The target is an N-acetylmuramoyl-L-alanine amidase from Clostridium, possibly a single domain of it.

Target sequence: MKIAIDLGHGCSPDRGAVGIIAEETIINNVGKLVISKLKGLGHTVIETRPVAAACVTDALEQRTNKANFESVDLFASIHANAGGGIGSEVFTYRGKELEQARAVLNNLVNLGFKNRGIKSNNLYVTGHTNAPSMLIEICFIDTQSDIDLYNSIGAENIADAIVKGLVGQTVTNTKGYIVTGYLPNGYRGNNEFEGIDLEYVLSYFEGVRCYAKADSKGVWIETQILPYSKCLELKNILGSWFYAIK

Starting nanobody, numbered sequentially along the chain: DVQLVESGGGSVQAGGSLRLSCAASGKITDRTLMGWFRQAPGKEREGVAAGVSRYGTTYYADSVKGRFTVSLDNAENTVYLQMNSLKPEDTALYYCAAEVILSYYSDVPLPRFYWGQGTQVTVSS

Here is the predicted structure of the unmutated complex.
């Protein structure tokens, strides 16, 4: 599936609200994990937050124009709420029921957030995308009970809830380890070398303890147990050397 | 209504260049997303390059970044595609497209594209 993930705000002049915690902080903490988890599940992710914008209108147009240019299958904007309310809500185009929006909301509610329902507003991003679209308000940044719950649940579990709703799949592991495939022979530009250039291979695993494993077919790397988000990061770094997260 | 007329397609050797033009008429503004899509035989139509003239924002498929340049001329309501370092895999029917901006409260899907008739680009090895 090709999915647009719109990390709300985060582009001058649009910085978002500030409460007990900045909205942008929650968006980045959860949203970057959502992106990483979707990529790890084999989905194509189009990130729509602009690098730069002339004004707020330009920023909003860039988000939707990118999604429409890329012909995405689904659009999800990730936000956190302000204004003294409590709980999670999801906005859709004209408040229409969208299976993925309902699933995301239900999963957030199952984590303990109060259910505020599927809602409608004249939101630019849901009104200007071709794809089925939603805007997710995770919790209220200015309500202590919501922030306590956010901190207690953790961004990893919130991201899992969102991902499961978007694609009906989940990363249930909070930790794992990387397994590479059989490593190619060679030594830094000498393909006739019949051994493994371990120093070169390990340069891809900065700060990670690794174990070299072998059988009659070859040699591969397994890592120490890592946070799952670090495993997804390493998967992207390793490319064709990646075999599995276990 | 918007009418889009492409020109500049043709045949070229790999490594060569072509420049496509698309003249637009009708309800086009400097906030309209305009650009180019392509469709190779047996493949789905894909975005190639597009932009919005008011802000100068541009979008490119990864496969064409650094080789293709989209530009817009507001005065002539014309969008161009400069295609350099052409490869055989760039062979396709190239469509000019302009985003339709309908009322927020319309029952029709939003947004949609108007499409030109297409111009063939063929890159021989």
């Amino acid at each position: 599936m090709k999915i647009a993930i719109d990390l709300g705000h985060g582009c001058s002049p649009d910085r978002g609200a500030v409460g007990i915690i900045a909205e942008e902080t929650i968006i980045n903490n959860v949203g970057k994990l959502v992106i990483s988890k979707l990529k790890g599940l084999g989905h194509t992710v189009i990130e729509t937050r602009p690098v730069a914008a002339a004004c707020v209108t330009d920023a909003l147009e860039q988000r939707t124009n990118k999604a429409n240019f890329e012909s995405v299958d689904l659009f999800a904007s990730i936000h956190a709420n302000a204004g003294g309310g409590i709980g999670s809500e999801v906005f859709t185009y004209r408040g229409k029921e969208l299976e993925q929006a309902r699933a995301v909301l239900n999963n957030l509610v199952n984590l303990g957030f109060k259910n505020r329902g599927i809602k409608s507003n004249n939101l630019y991003v849901t009104g200007h995308t071709n794809a089925p679209s939603m805007l997710i308000e995770i919790c209220f940044i200015d309500t202590q009970s919501d922030i306590d719950l956010y901190n207690s649940i953790g961004a990893e579990n919130i991201a899992d809830a969102i991902v499961k709703g978007l694609v009906g799949q989940t990363v249930t592991n909070t930790k794992g380890y990387i397994v590479t495939g059989y490593l190619p022979n060679g030594y830094r530009g000498n393909n006739e070398f019949e051994g493994i250039d371990l120093e070169y291979v390990l340069s891809y695993f900065e700060g990670v303890r690794c174990y070299a494993k072998a059988d009659s077919k070859g040699v591969w790397i397994e890592t120490q147990i890592l946070p799952y988000s670090k495993c997804l990061e390493l998967k992207n770094i390793l490319g064709s050397w990646f075999y599995a997260i276990k | 209504d918007v009418q889009l007329v492409e020109s500049g397609g043709g045949s070229v050797q790999a490594g060569g260049s072509l420049r496509l033009s698309c003249a637009a008429s009708g309800k086009i503004t400097d906030r309209t997303l305009m650009g180019w899509f392509r469709q190779a035989p047996g493949k789905e139509r894909e975005g190639v390059a597009a932009g919005v003239s008011r802000y100068g924002t541009t979008y490119y498929a990864d496969s064409v970044k650094g080789r293709f340049t989209v530009s817009l001329d507001n005065a002539e309501n014309t969008v161009y595609l400069q295609m350099n370092s052409l490869k055989p895999e760039d062979t396709a029917l190239y469509y000019c497209a302009a985003e339709v901006i309908l009322s927020y409260y319309s029952d029709v899907p939003l947004p949609r594209f108007y499409w030109g008739q297409g111009t063939q680009v063929t890159v021989s090895s």

All structures and binding outcomes here are computed predictions rather than measurements.

## Mutant 1: A50->M + Y59->L

Both positions lie in the binder's CDR2. A50 sits against the target's F69, and Y59 covers N65, K66 and F69 on the same helix. Per the model, binding falls sharply relative to the starting design, our working design for now. No reliable pose emerges. Methionine may crowd F69, or leucine may cover less of the helix than tyrosine's ring; the pair cannot tell us which.

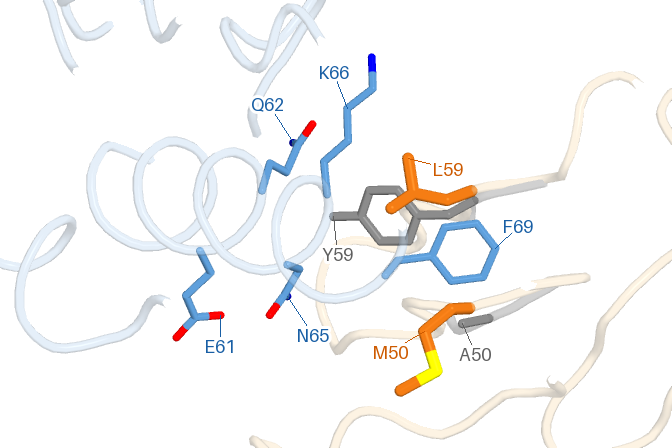
Overlay of Y59->L + A50->M, with old side chains gray, new ones orange, and target residues, including N65, K66 and F69, blue. These views use one predicted model apiece and draw its polar contacts as dashes; the text counts only contacts that most of the models share.

## Mutant 2: T57->V

T57, also in CDR2, rests on the target's Q62. The binder bearing valine is predicted to underperform the working design by a wide margin, and the model cannot place it with confidence. Valine has nearly threonine's shape, so the hydroxyl probably matters beside the polar glutamine, although no hydrogen bond is seen there.

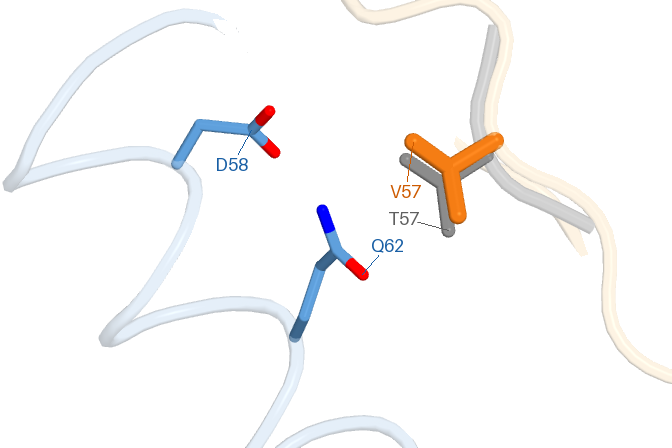
Overlay of T57->V near the target's D58 and Q62.

## Mutant 3: P111->W

P111 in CDR3 lies against the target's H128. Should tryptophan be adopted, the target is expected to be held far more weakly. The pose becomes uncertain. Proline is compact and stiffens the loop, whereas an indole may simply be too big for this spot.

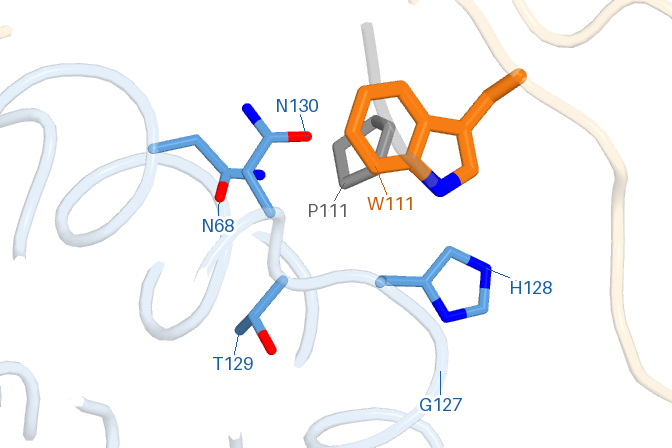
Overlay of P111->W near the target's N68, H128 and N130.

## Mutant 4: R31->P + F113->I

R31 in CDR1 forms a salt bridge with the target's E61, while F113 in CDR3 grazes N68 and N130. Once both substitutions are made, the modelled grip is much looser than the working design's, with no dependable pose. Proline cannot make the salt bridge and may bend CDR1, but the lost aromatic ring could also contribute.

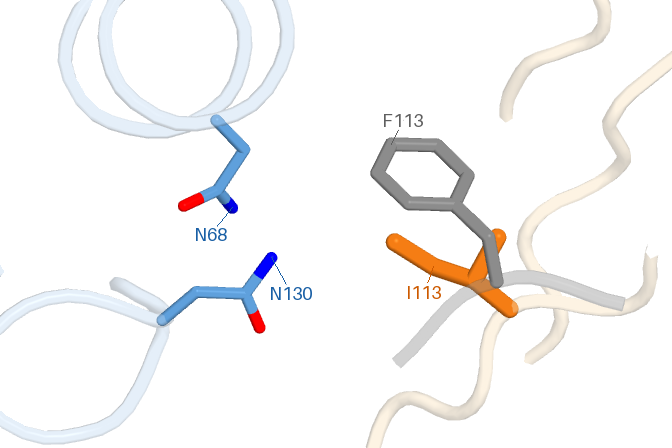
Overlay of F113->I near the target's N68 and N130.

## Mutant 5: F113->Q

Here F113, with its light touch on the target's N68 and N130, changes alone. Computed binding moves downward from the working design, and the placement is unreliable. Such a marginal contact hardly explains the loss. Perhaps the ring supports CDR3 itself in a way a flexible, polar glutamine cannot.

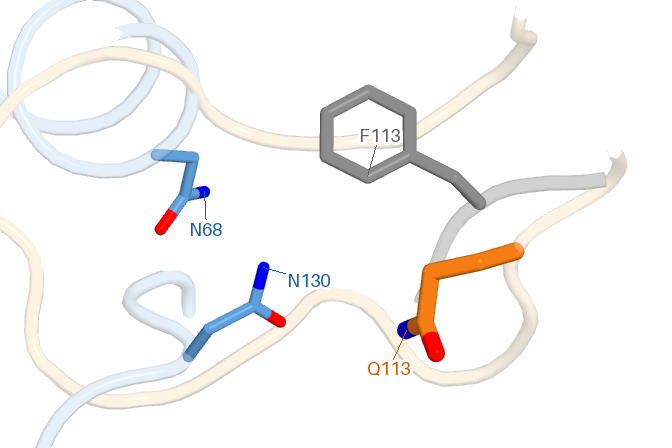
Overlay of F113->Q beside the target's N68 and N130.

## Mutant 6: Y59->S

The binder's Y59 spans the target's N65, K66 and F69. With serine there, the binder is predicted to perform far below the working design, and no convincing pose is found. Serine keeps a hydroxyl but loses the ring and its reach. Taken with the earlier leucine pair, this suggests the helix needs a broad aromatic surface.

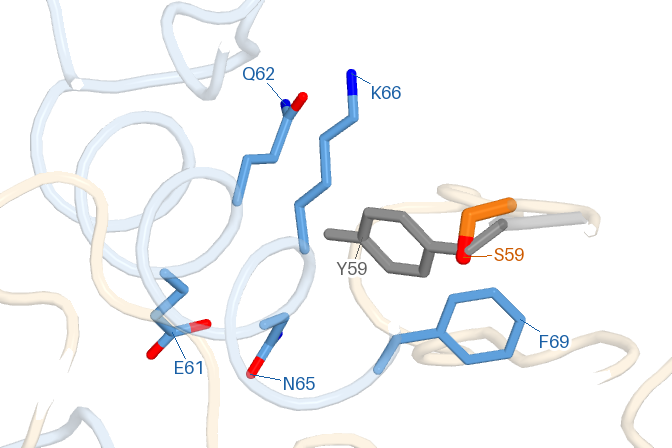
Overlay of Y59->S near the target's N65, K66 and F69.

## Mutant 7: S106->G

S106 in CDR3 makes backbone hydrogen bonds to Y93 and R94 in a target loop. If glycine is adopted, the predicted hold is weaker than the working design's. The model settles on no clear pose. Glycine can make the same backbone bonds, so I suspect that added flexibility at this point in the loop is the cost.

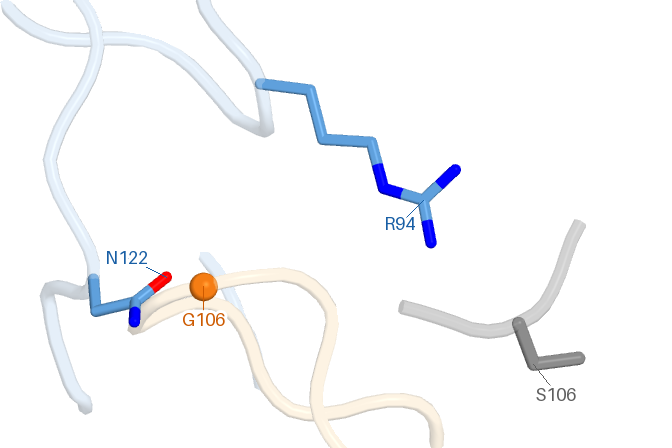
Overlay of S106->G near the target's R94 and N122.

## Mutant 8: L33->T

L33 in CDR1 leans on the target's N65. With threonine in place, the binder is expected to grip far more loosely than the working design, and its position is unresolved. The shorter, more polar side chain probably fails to fill the space against the helix.

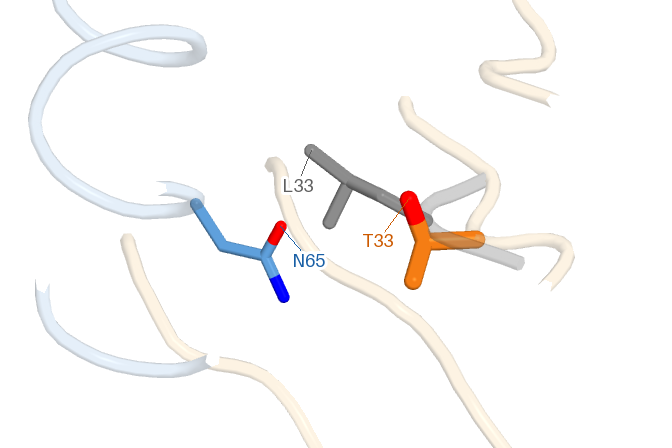
Overlay of L33->T beside the target's N65.

## Mutant 9: A50->Q

The methyl group of the binder's A50 meets the target's F69. Per the model, glutamine sends binding steeply down from the working design, leaving no trustworthy pose. Like methionine earlier, it is much longer than alanine, and the simplest reading is that F69 leaves little room.

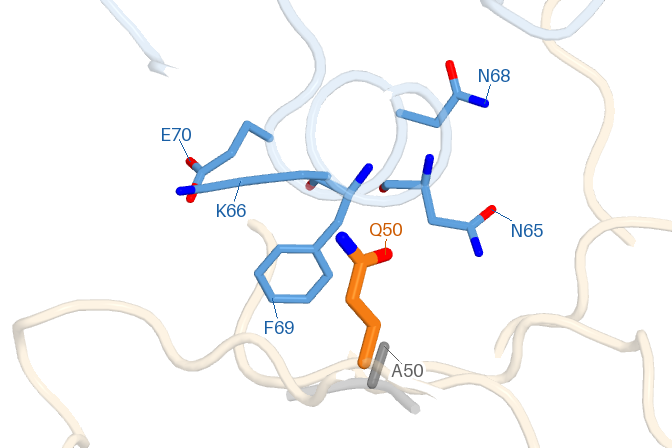
Overlay of A50->Q near the target's N65, N68 and F69.

## Mutant 10: V108->G + L110->G

In CDR3, V108 has no lasting contact with the target, and L110 brushes Y93, G127, T129 and N130. The binder bearing both glycines is predicted to underperform the working design. It has no well-defined pose. Losing leucine's bulk or loosening the loop at both places could be responsible, and neither substitution can be blamed individually.

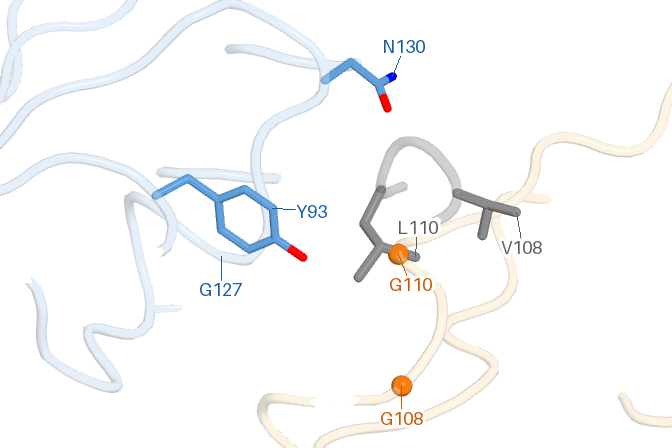
Overlay of L110->G + V108->G near the target's Y93, G127 and N130.

## Mutant 11: S106->D

We return to the binder's S106 and its backbone hydrogen bonds to the target's Y93 and R94. Should aspartate be adopted, the target is predicted to be held more tightly, and this mutant becomes the working design.

The contacts do not explain the gain. D106 has no stable partner on the target, and the binder's Y105 loses its backbone hydrogen bond to R94. Aspartate might favor a useful loop shape that glycine did not, or benefit from R94's positive charge at a distance, but both are guesses.

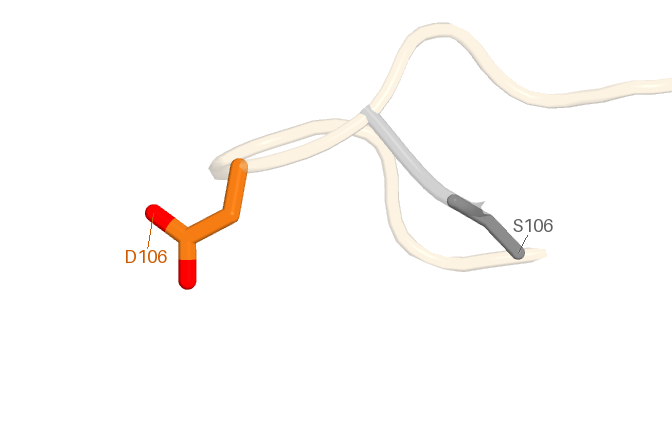
Overlay of S106->D, with no target residue close enough to be drawn.

## Mutant 12: L33->F + Y59->E

The binder's L33 and Y59 both touch the target's N65, and Y59 extends over K66 and F69. Once the pair is substituted, the computed grip is far looser than the working design's, and the pose is lost. Glutamate could in principle pair with K66, but it gives up the ring, while phenylalanine may crowd N65. Either could account for the result.

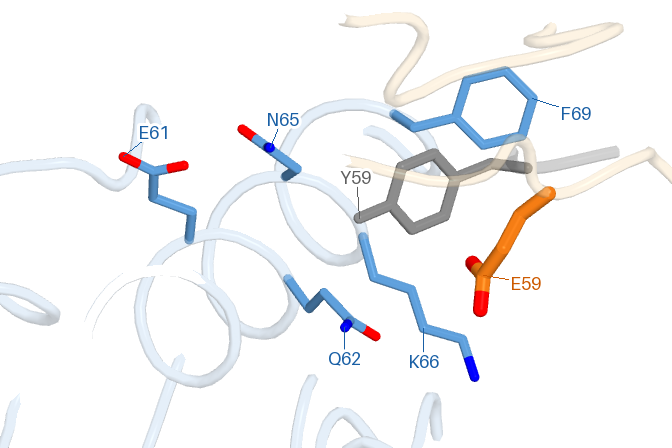
Overlay of Y59->E near the target's N65, K66 and F69.

## Mutant 13: E99->Q + Y104->L

In the current working design, E99 in CDR3 only skims the target's N65 and N68, and Y104 has no persistent contact. Per the model, binding moves strongly upward, so both substitutions are carried forward into a new working design.

Q99 hydrogen-bonds to N65 and N68 and nestles against N68. L104 stays off the target, while the binder's I101 now meets H128. Glutamine's neutral amide can both donate and accept hydrogen bonds, which suits asparagine partners and avoids burying a charge. That makes Q99 the tempting explanation, but L104 may help reshape the loop, and neither is tested alone.

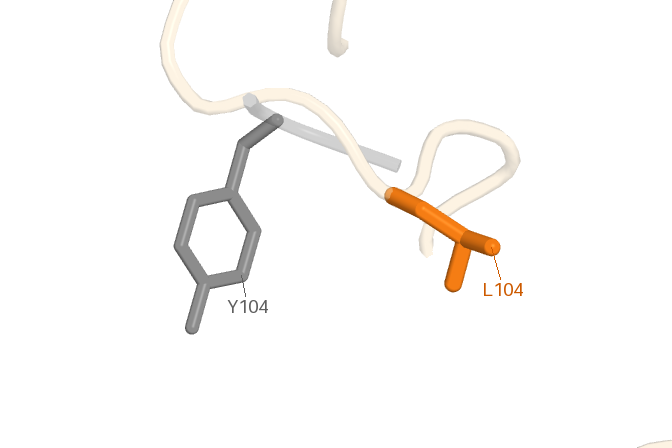
Overlay of Y104->L, with no target residue near enough to show.

## Mutant 14: L33->S

The binder's L33 still sits against the target's N65. The serine mutant is predicted to trail the working design by a long way, with no credible pose. As with threonine, a small polar side chain probably leaves a gap. Leucine seems to supply the right amount of nonpolar bulk.

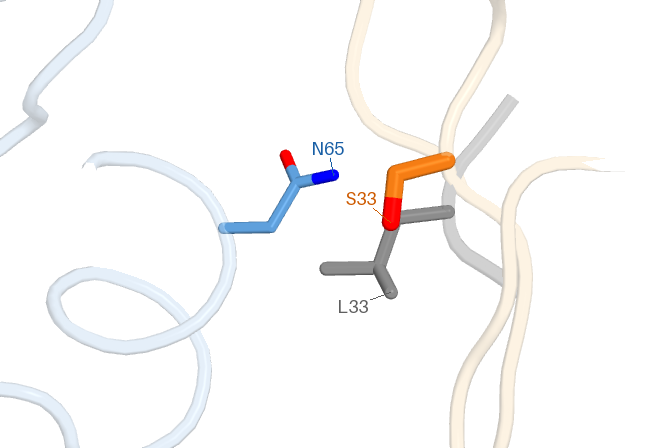
Close-up of L33->S beside the target's N65.

## Mutant 15: V108->G

V108 in CDR3 now makes glancing contact with the target's Y93 and R94. If glycine is adopted, the expected hold is tighter, and this mutant becomes the working design.

G108 makes a backbone hydrogen bond to Y93, and the binder's D106 settles against N122. Removing the branched side chain probably lets the backbone approach the target loop. The same substitution lost ground when paired with L110->G, which casts suspicion on losing L110, although CDR3 has changed elsewhere since then.

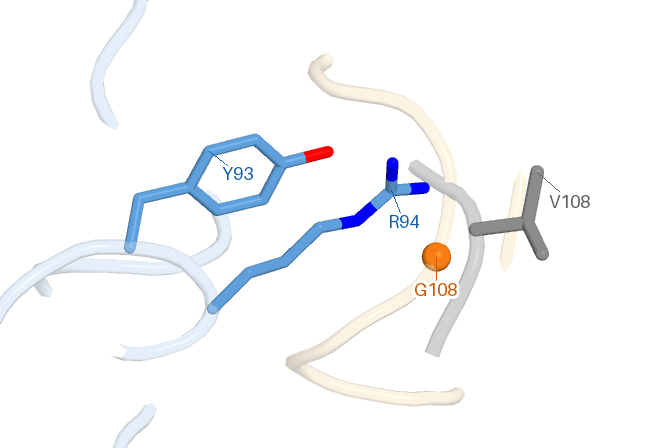
Close-up of V108->G near the target's Y93 and R94.

## Mutant 16: V52->S + P111->V

V52 in CDR2 just reaches the target's N65, and P111 in CDR3 rests on H128. Once both are replaced, the binder is predicted to grip more loosely than the working design.

S52 makes no steady contact, while V111 still meets H128. The binder's D107 gains a salt bridge with R94, but D106 leaves N122. Losing proline's rigidity may rearrange CDR3, or losing valine may weaken the packing near N65. The new salt bridge evidently does not compensate.

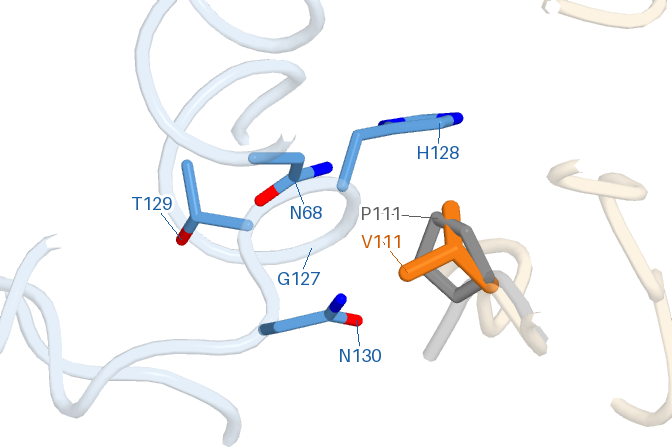
Close-up of P111->V near the target's N68, H128 and N130.

## Mutant 17: R31->N

R31 in CDR1 holds its salt bridge to the target's E61. Computed binding with asparagine drops far below the working design's. N31 scarcely reaches E61, the pose shifts, and the binder's D106 loses its contact with N122. Asparagine is short and uncharged, so this result, like the earlier proline pair, fits a salt bridge that anchors the whole binder.

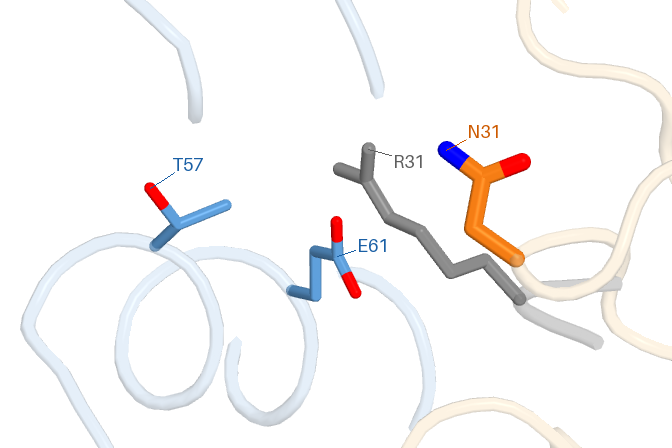
Close-up of R31->N near the target's T57 and E61.

## The final design

The best design is mutant 15, carrying E99->Q + Y104->L + S106->D + V108->G, all in CDR3. It is predicted to bind far better than the start, and its interface is modelled with confidence.

Final sequence: DVQLVESGGGSVQAGGSLRLSCAASGKITDRTLMGWFRQAPGKEREGVAAGVSRYGTTYYADSVKGRFTVSLDNAENTVYLQMNSLKPEDTALYYCAAQVILSLYDDGPLPRFYWGQGTQVTVSS

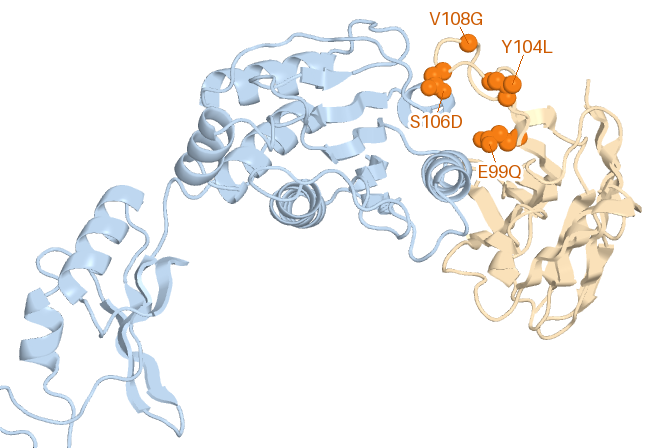
The whole final complex, with the target pale blue, the binder pale orange, and side chains that differ from the start as orange spheres.

## What this target wants

Along the target helix from D58 to F69, the predictions favor a close fit with the starting CDR1 and CDR2 residues. The binder needs a long, positive side chain at 31 for E61, leucine at 33 against N65, a small residue at 50 against F69, threonine at 57 beside Q62, and an aromatic ring at 59 across N65, K66 and F69. The binder's Y55, on the target's A54 and D58, and framework F37, on F69, also contribute contacts but are untested.

In CDR3, the predictions favor a neutral amide at 99 facing the target's N65 and N68, with the caveat that it arrived together with L104. They also favor aspartate at 106 by N122 and L123, and glycine at 108 for a backbone bond to Y93. Worth keeping are the binder's I101 and P111 on the target's H128, L110 on Y93 and G127, and F113 on N68.

The predictions argue against removing the charge at binder position 31 or the hydroxyl at 57, shrinking 33 or 59, adding bulk at 50 or 111, and making 113 polar. Glycine has to be judged site by site, since it helps modelled binding at 108 and hurts it at 106.